A phenylalanine, set among leucines and isoleucines, gives this site an aromatic face for a binder to lean on. It belongs to the target, a BlaI/MecI/CopY family transcriptional regulator from Eubacteriales Family XIII. Incertae Sedis. All structures and outcomes here are model predictions, not experimental results.

Target sequence: MKHLPAAQLEVMLAVWEADEPITRNEIQRKLPDSQWKITTLNTLLNRLTQNGFLNFGHRGKEYVYSPLVTKDEYVAFEGKSILKNLYDNSIKKFVASVCNSSDLTEQEISSLQTLLSKLKEGDTCD

Starting binder, 69 residues: SEELEEKAEEALLKFIEKLVDAGLTFRYRMRRAGSEEEGEEIFEEFQREAKRYFREFLAELEEAAEENQ

Predicted structure:
């Protein structure tokens, strides 16, 4: 599985919001920008099909599309990629950044600092 | 400990997955917002969800630390 470029991700988000296979015209109506040309959408649908993100079939004379990769599967893929980057850049730095948020209470910050100290002690254990 | 690190990693992955899912929903809704007011409401809902997920993550870390003692 690979990261979706922005335009392909927009198409997949529209497909994932549908509860059933949907037509190209239905996908186009779900896209945020009415300036999407039909030829551009066709190209993106072909790429997503070739890359294994979409399946297509027929309902009468119309093509319908359904996801081969679910939103949950894509979320899991992205989550693993983010987690690997955090290990490369230090989990402690990430949590410290969240602790500096003005939206956390002093008690929440203190609890987090205590838990980080326990994890650091575990990391330094032989 | 190694067990505490594994539990913390699992909790962090779960939190990240919830944030990614919420972020994708936020992106979808924000690009379809019809007004600045609607956009502000979508952002505020995302913020509330992100804070809730973070607090759940903290609770999981506390539970893991207690079990490892």
């Amino acid at each position: 599985m690979k990261h979706l470029p922005a335009a392909q991700l927009e198409v997949m988000l529209a497909v994932w919001e549908a509860d059933e296979p949907i037509t190209r015209n239905e996908i186009q109506r779900k896209l945020p920008d009415s300036q999407w040309k039909i030829t551009t959408l066709n190209t993106l649908l072909n790429r997503l099909t070739q890359n294994g993100f979409l399946n297509f079939g027929h309902r009468g004379k119309e093509y319908v599309y359904s996801p081969l990769v679910t939103k949950d599967e894509y979320v899991a893929f992205e989550g693993k990629s983010i987690l690997k980057n955090l290990y490369d850049n230090s989990i402690k730095k990430f949590v410290a950044s969240v602790c500096n948020s003005s939206d956390l209470t002093e008690q929440e910050i203190s609890s987090l600092q205590t838990l980080l100290s326990k994890l650091k002690e575990g990391d330094t254990c032989d | 400990s190694e067990e505490l690190e594994e539990k913390a990693e699992e909790a962090l992955l779960k939190f990240i997955e919830k944030l990614v899912d919420a972020g994708l929903t936020f992106r979808y809704r924000m690009r379809r917002a019809g007004s600045e007011e609607e956009g502000e409401e979508i952002f505020e809902e995302f913020q509330r969800e992100a804070k809730r997920y973070f607090r759940e993550f903290l609770a999981e870390l506390e539970e893991a630390a207690e079990e490892n003692q």

That phenylalanine is the target's F94. The binder's first helix runs past it and on to the target's E10 and P32, while its second helix covers the target's V98, L112 and L115. Each step changes the template, meaning the best design so far.

After L24A/R31P/E62L, the binder shows a large loss in predicted affinity, with no reliable pose. In helix 1, L24 rests on the target's L9, L13 and K71, and R31 pairs with the target's E10. Alanine removes bulk, while proline removes the charge and probably disrupts the helix. E62, in helix 2, has no steady contact to lose.

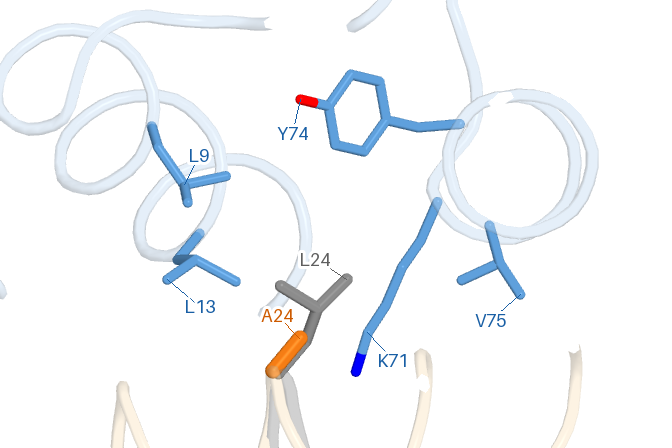
L24A laid onto the earlier pose near target L9, L13 and K71, with the old side chain gray, the new one orange and target residues blue. Each close-up shows one of several predicted models, with close polar atoms joined by dashes; a bond that most other predictions lack is treated as absent in the text.

Try E9M/I16W/R55Y, and modelled binding drops sharply, again without a dependable pose. Methionine cannot replace E9's hydrogen bond to the target's Y87. I16 fits against the target's G79, I82 and L83, where tryptophan may be too large. R55 only grazes the target's D103.

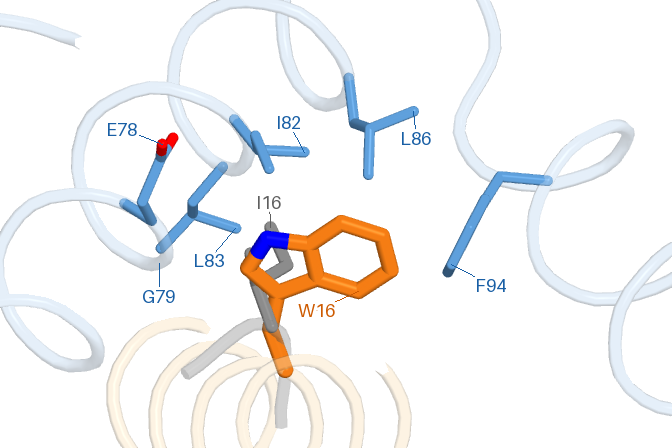
I16W near target G79, I82 and L83.

For A8V/L12E/E17D, predicted affinity is greatly diminished and no convincing pose emerges. The binder's A8 touches the target's L119, and its E17 lies on the target's V75 and A76. L12E is my main suspect, since it puts a charge where leucine meets the target's hydrophobic L83 and I91.

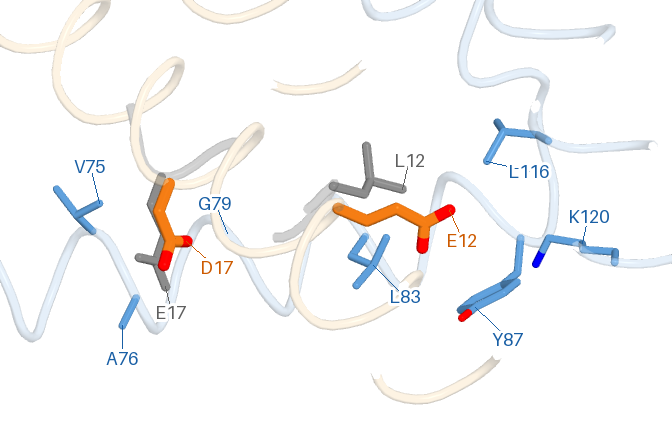
L12E and E17D with target V75, A76 and L83.

After R27W, predicted affinity is level with the template. The helix 1 arginine's salt bridge to the target's E10 gives way to a broad ring lying across the target's A6, L9, E10 and L13. The trade appears even, and the change is not kept.

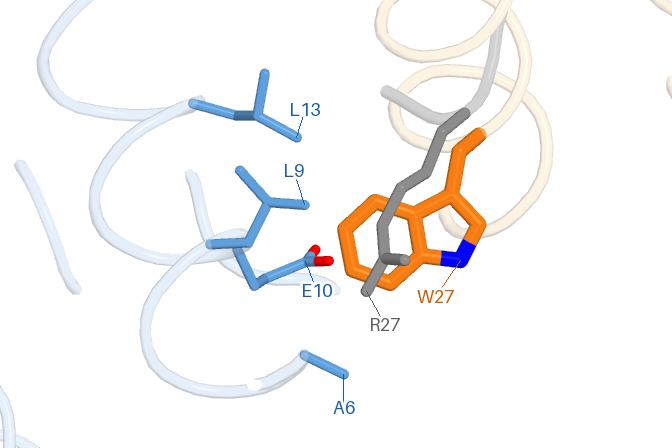
R27W with target A6, L9, E10 and L13.

Try E9D, and modelled binding drops. Aspartate keeps the hydrogen bond to the target's Y87 but no longer packs against it. Being one carbon shorter may cost it that useful contact, so E9 stays.

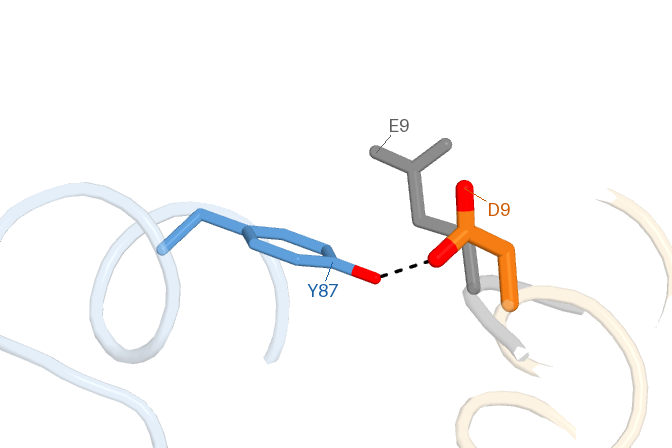
E9D beside target Y87.

For F15Y, predicted affinity is greatly improved, and this becomes the template. Both rings sit against the target's F94, and the added hydroxyl has no identified partner, so the local contacts don't explain the gain. Earlier in helix 1, L4 picks up the target's K118, A8 leaves the target's L119, and A8 and E9 both meet the target's I91. The helix may simply be seated better.

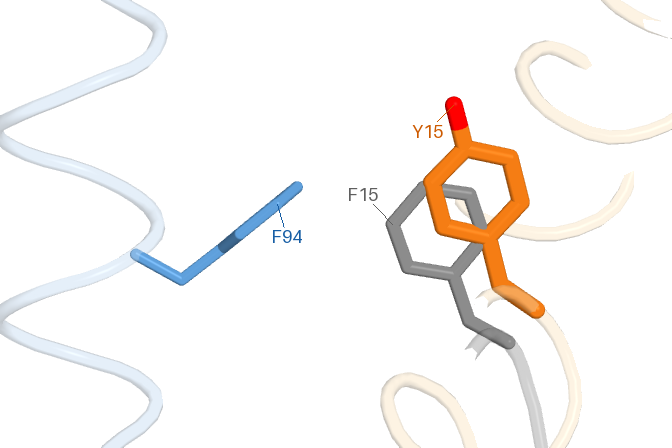
F15Y beside target F94.

After A65I, predicted affinity stays about the same. Near the end of helix 2, alanine touches the target's K118 and makes a backbone hydrogen bond to it. Isoleucine loses that bond but spreads over the target's T114, L115 and K118, perhaps an even exchange. The template keeps alanine.

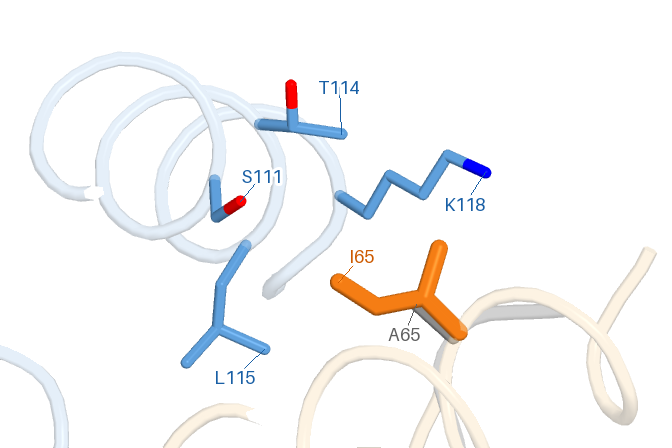
A65I with target T114, L115 and K118.

Try L4V/L12D/R27E, and modelled binding falls steeply, leaving no trustworthy pose. Valine shortens the binder's reach toward the target's L115, K118 and L119. Aspartate brings charge to the target's nonpolar L83, I91 and F94, and R27E turns attraction to the target's E10 into likely repulsion. Any of these could contribute.

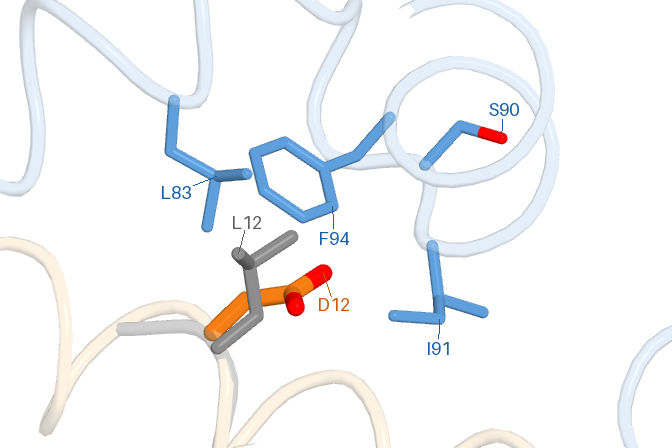
L12D laid onto the earlier pose near target L83, I91 and F94.

For A8T/L12K/R27H, predicted affinity is much lower, and the binder shifts. K12 keeps the target's L83 but loses I91 and F94, while T8 moves from the target's I91 to L119. H27 hydrogen-bonds to the target's E10 in place of the salt bridge, and L4 leaves the target's L115 and K118. Positive charge at position 12 looks no more welcome than negative, though neither is tested alone.

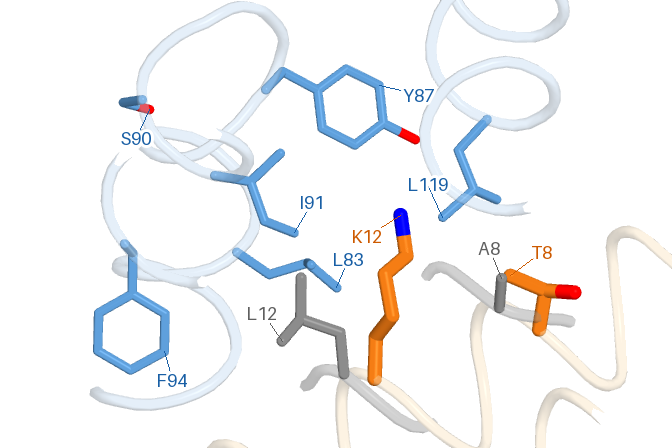
L12K and A8T with target L83, I91, F94 and L119.

After Y28R/R31Q/E62D, the binder shows a large predicted loss in affinity. R28 gains a salt bridge to the target's E17 and a hydrogen bond to its K30 backbone. However, Q31 lacks the bridge to the target's E10, and D62 drops the hydrogen bond E62 now makes to the target's S111. The pose shifts, taking L4 off the target's L115, K118 and L119. The new polar contacts apparently cannot cover these losses.

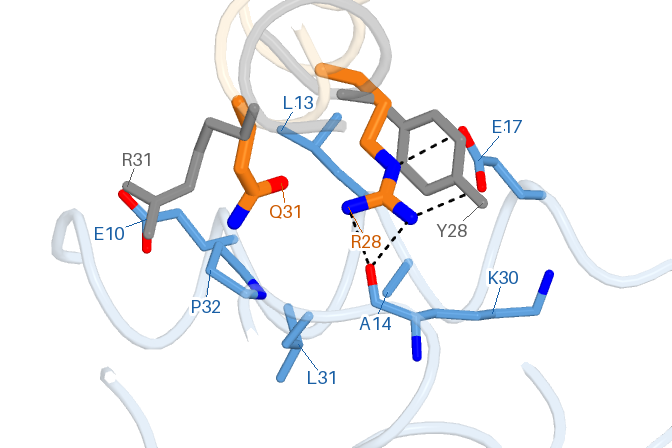
Y28R and R31Q with target E10, E17, K30 and P32.

Try E17I/R27W/A65I, and modelled binding rises, so all three join the template. The binder's I17 covers the target's V75 and A76, where glutamate was reaching only A76. W27 lies on the target's A6, E10 and L13, and I65 on its T114, L115 and K118. R27W and A65I were each neutral alone, which makes E17I a plausible contributor, since isoleucine suits that nonpolar patch. It is never isolated, though, and the combination may matter.

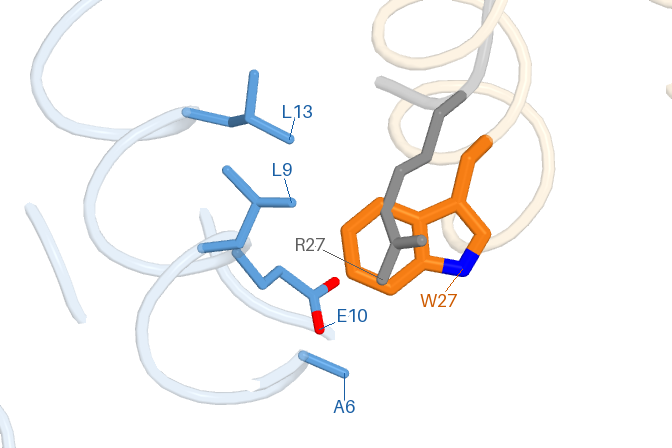
R27W with target A6, L9, E10 and L13.

For L24F, predicted affinity is retained. The binder's L24 now only brushes the target's L9, L13 and V75, whereas phenylalanine packs against them and reaches the target's Y74 and E78. There seems to be room for a ring but no clear reward, so leucine stays.

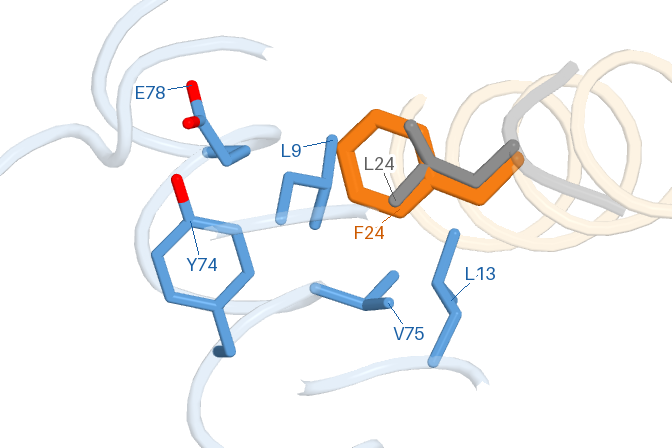
L24F with target L9, L13, Y74, V75 and E78.

After E9D on this template, predicted affinity is essentially unchanged, and E9 is kept. Glutamate now leans on the target's I91, while aspartate just grazes the target's N89 and I91. Shortening probably costs less than before because this position no longer depends on the target's Y87.

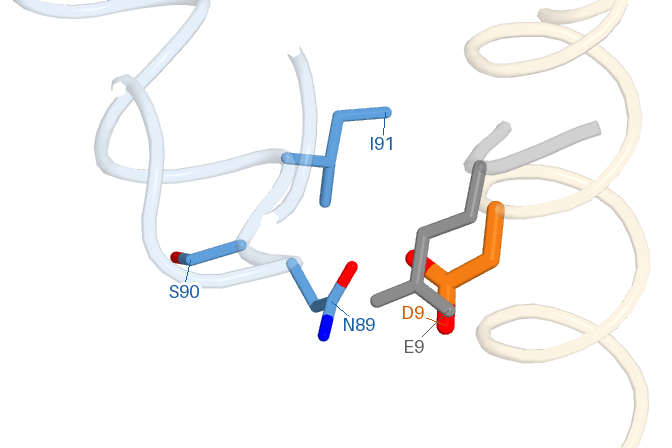
E9D with target N89, S90 and I91.

Try L12V/I16G/I65Y, and modelled binding drops heavily, with no credible pose. Valine and glycine strip bulk from the face covering the target's I82, L83, I91 and F94, and glycine also tends to weaken helices. Tyrosine may crowd the target's T114, L115 and K118, but the effects cannot be separated.

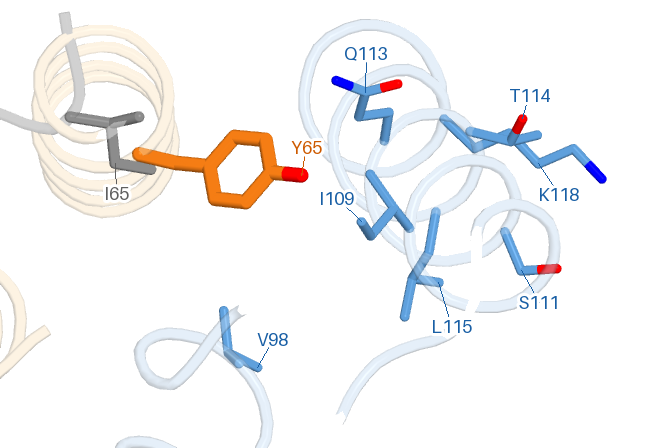
I65Y with target T114, L115 and K118.

For S1I/L12N/Y28D, predicted affinity is sharply reduced. Position 1, in a loop, hardly touches the target either way. N12 loses the target's L83 and leaves a polar amide against I91 and F94. D28 gives up tyrosine's contact with the target's A14 and its hydrogen bond to the target's E17, placing like charges together instead. Both helix changes look costly.

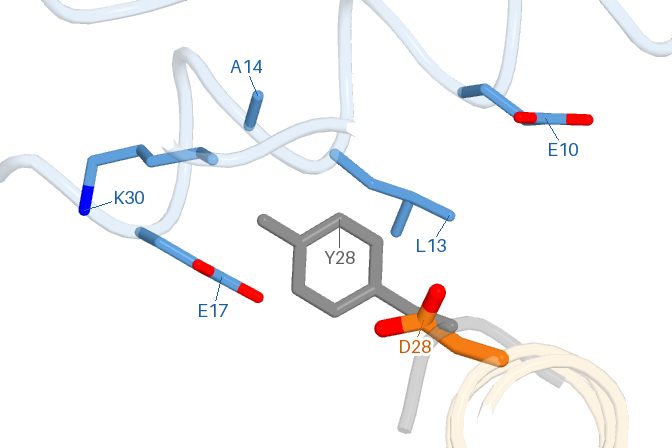
Y28D with target L13, A14 and E17.

After F54H/F57H/I65V, the binder shows a large loss in predicted affinity and shifts position. In helix 2, F54 covers the target's V98, L104 and E108, and F57 its I91 and F94. Neither histidine holds a steady contact, plausibly because these smaller, more polar rings suit the surface poorly. V65 leaves the target's T114, L115 and K118 and merely skims D103.

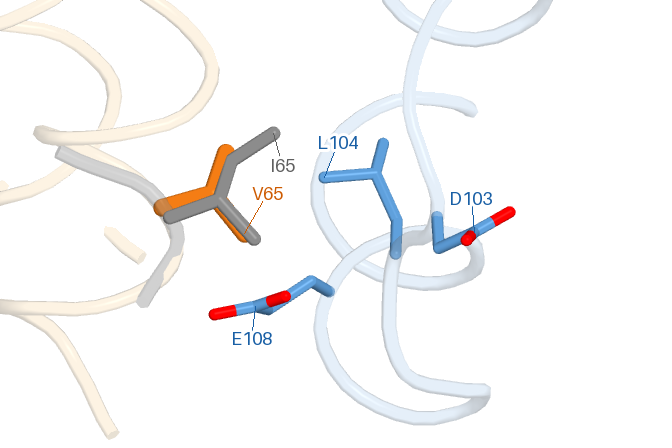
I65V near target D103, L104 and E108, with the old binder laid onto the new pose.

Try E62K, and modelled binding holds steady. Lysine loses glutamate's hydrogen bond and packing with the target's S111, so that helix 2 contact appears dispensable. The template keeps E62.

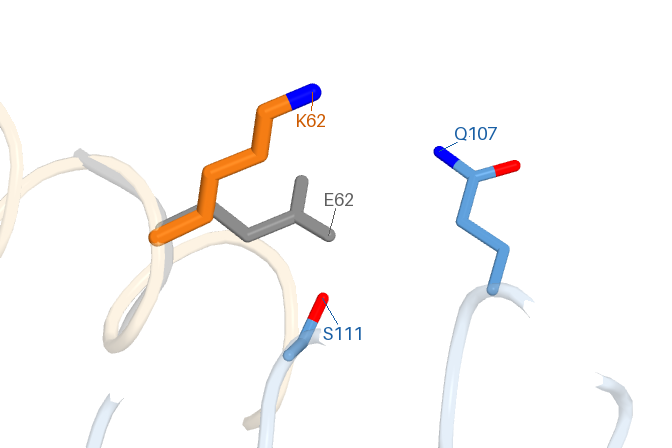
E62K near target Q107 and S111.

The best design overall carries F15Y/E17I/R27W/A65I. It is predicted to bind far better than the start, with a confidently modelled interface.

Final binder: SEELEEKAEEALLKYIIKLVDAGLTFWYRMRRAGSEEEGEEIFEEFQREAKRYFREFLAELEEAIEENQ

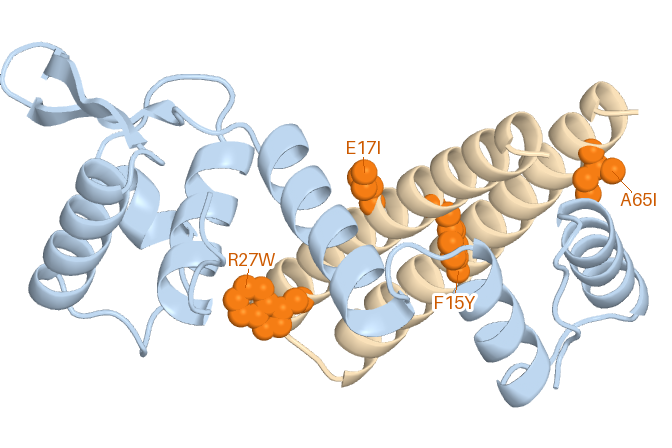
The final complex, with the target pale blue, the binder pale orange and side chains that differ from the start as orange spheres.

The predictions favor a hydrophobic core on the binder: L12 and I16 over the target's L83 and its neighbors, F54 near V98, and F57 against I91 and F94. Tyrosine at binder position 15, also against F94, is the clearest single gain. Isoleucine at 17 and 65 and tryptophan at 27 are favored as a set. Toward the target's E10 and E17, the best design keeps R31 and R32 for salt bridges and Y28 for packing and a hydrogen bond. On the later templates, positions 9, 24 and 62 tolerate the single changes tried.

The models disfavor designs with charged, polar or smaller residues at binder position 12, glycine or tryptophan at 16, histidines at 54 and 57, or acids at 27 and 28 facing the target's glutamates. Those warnings all come from combined changes, so the blame on any one position remains an inference.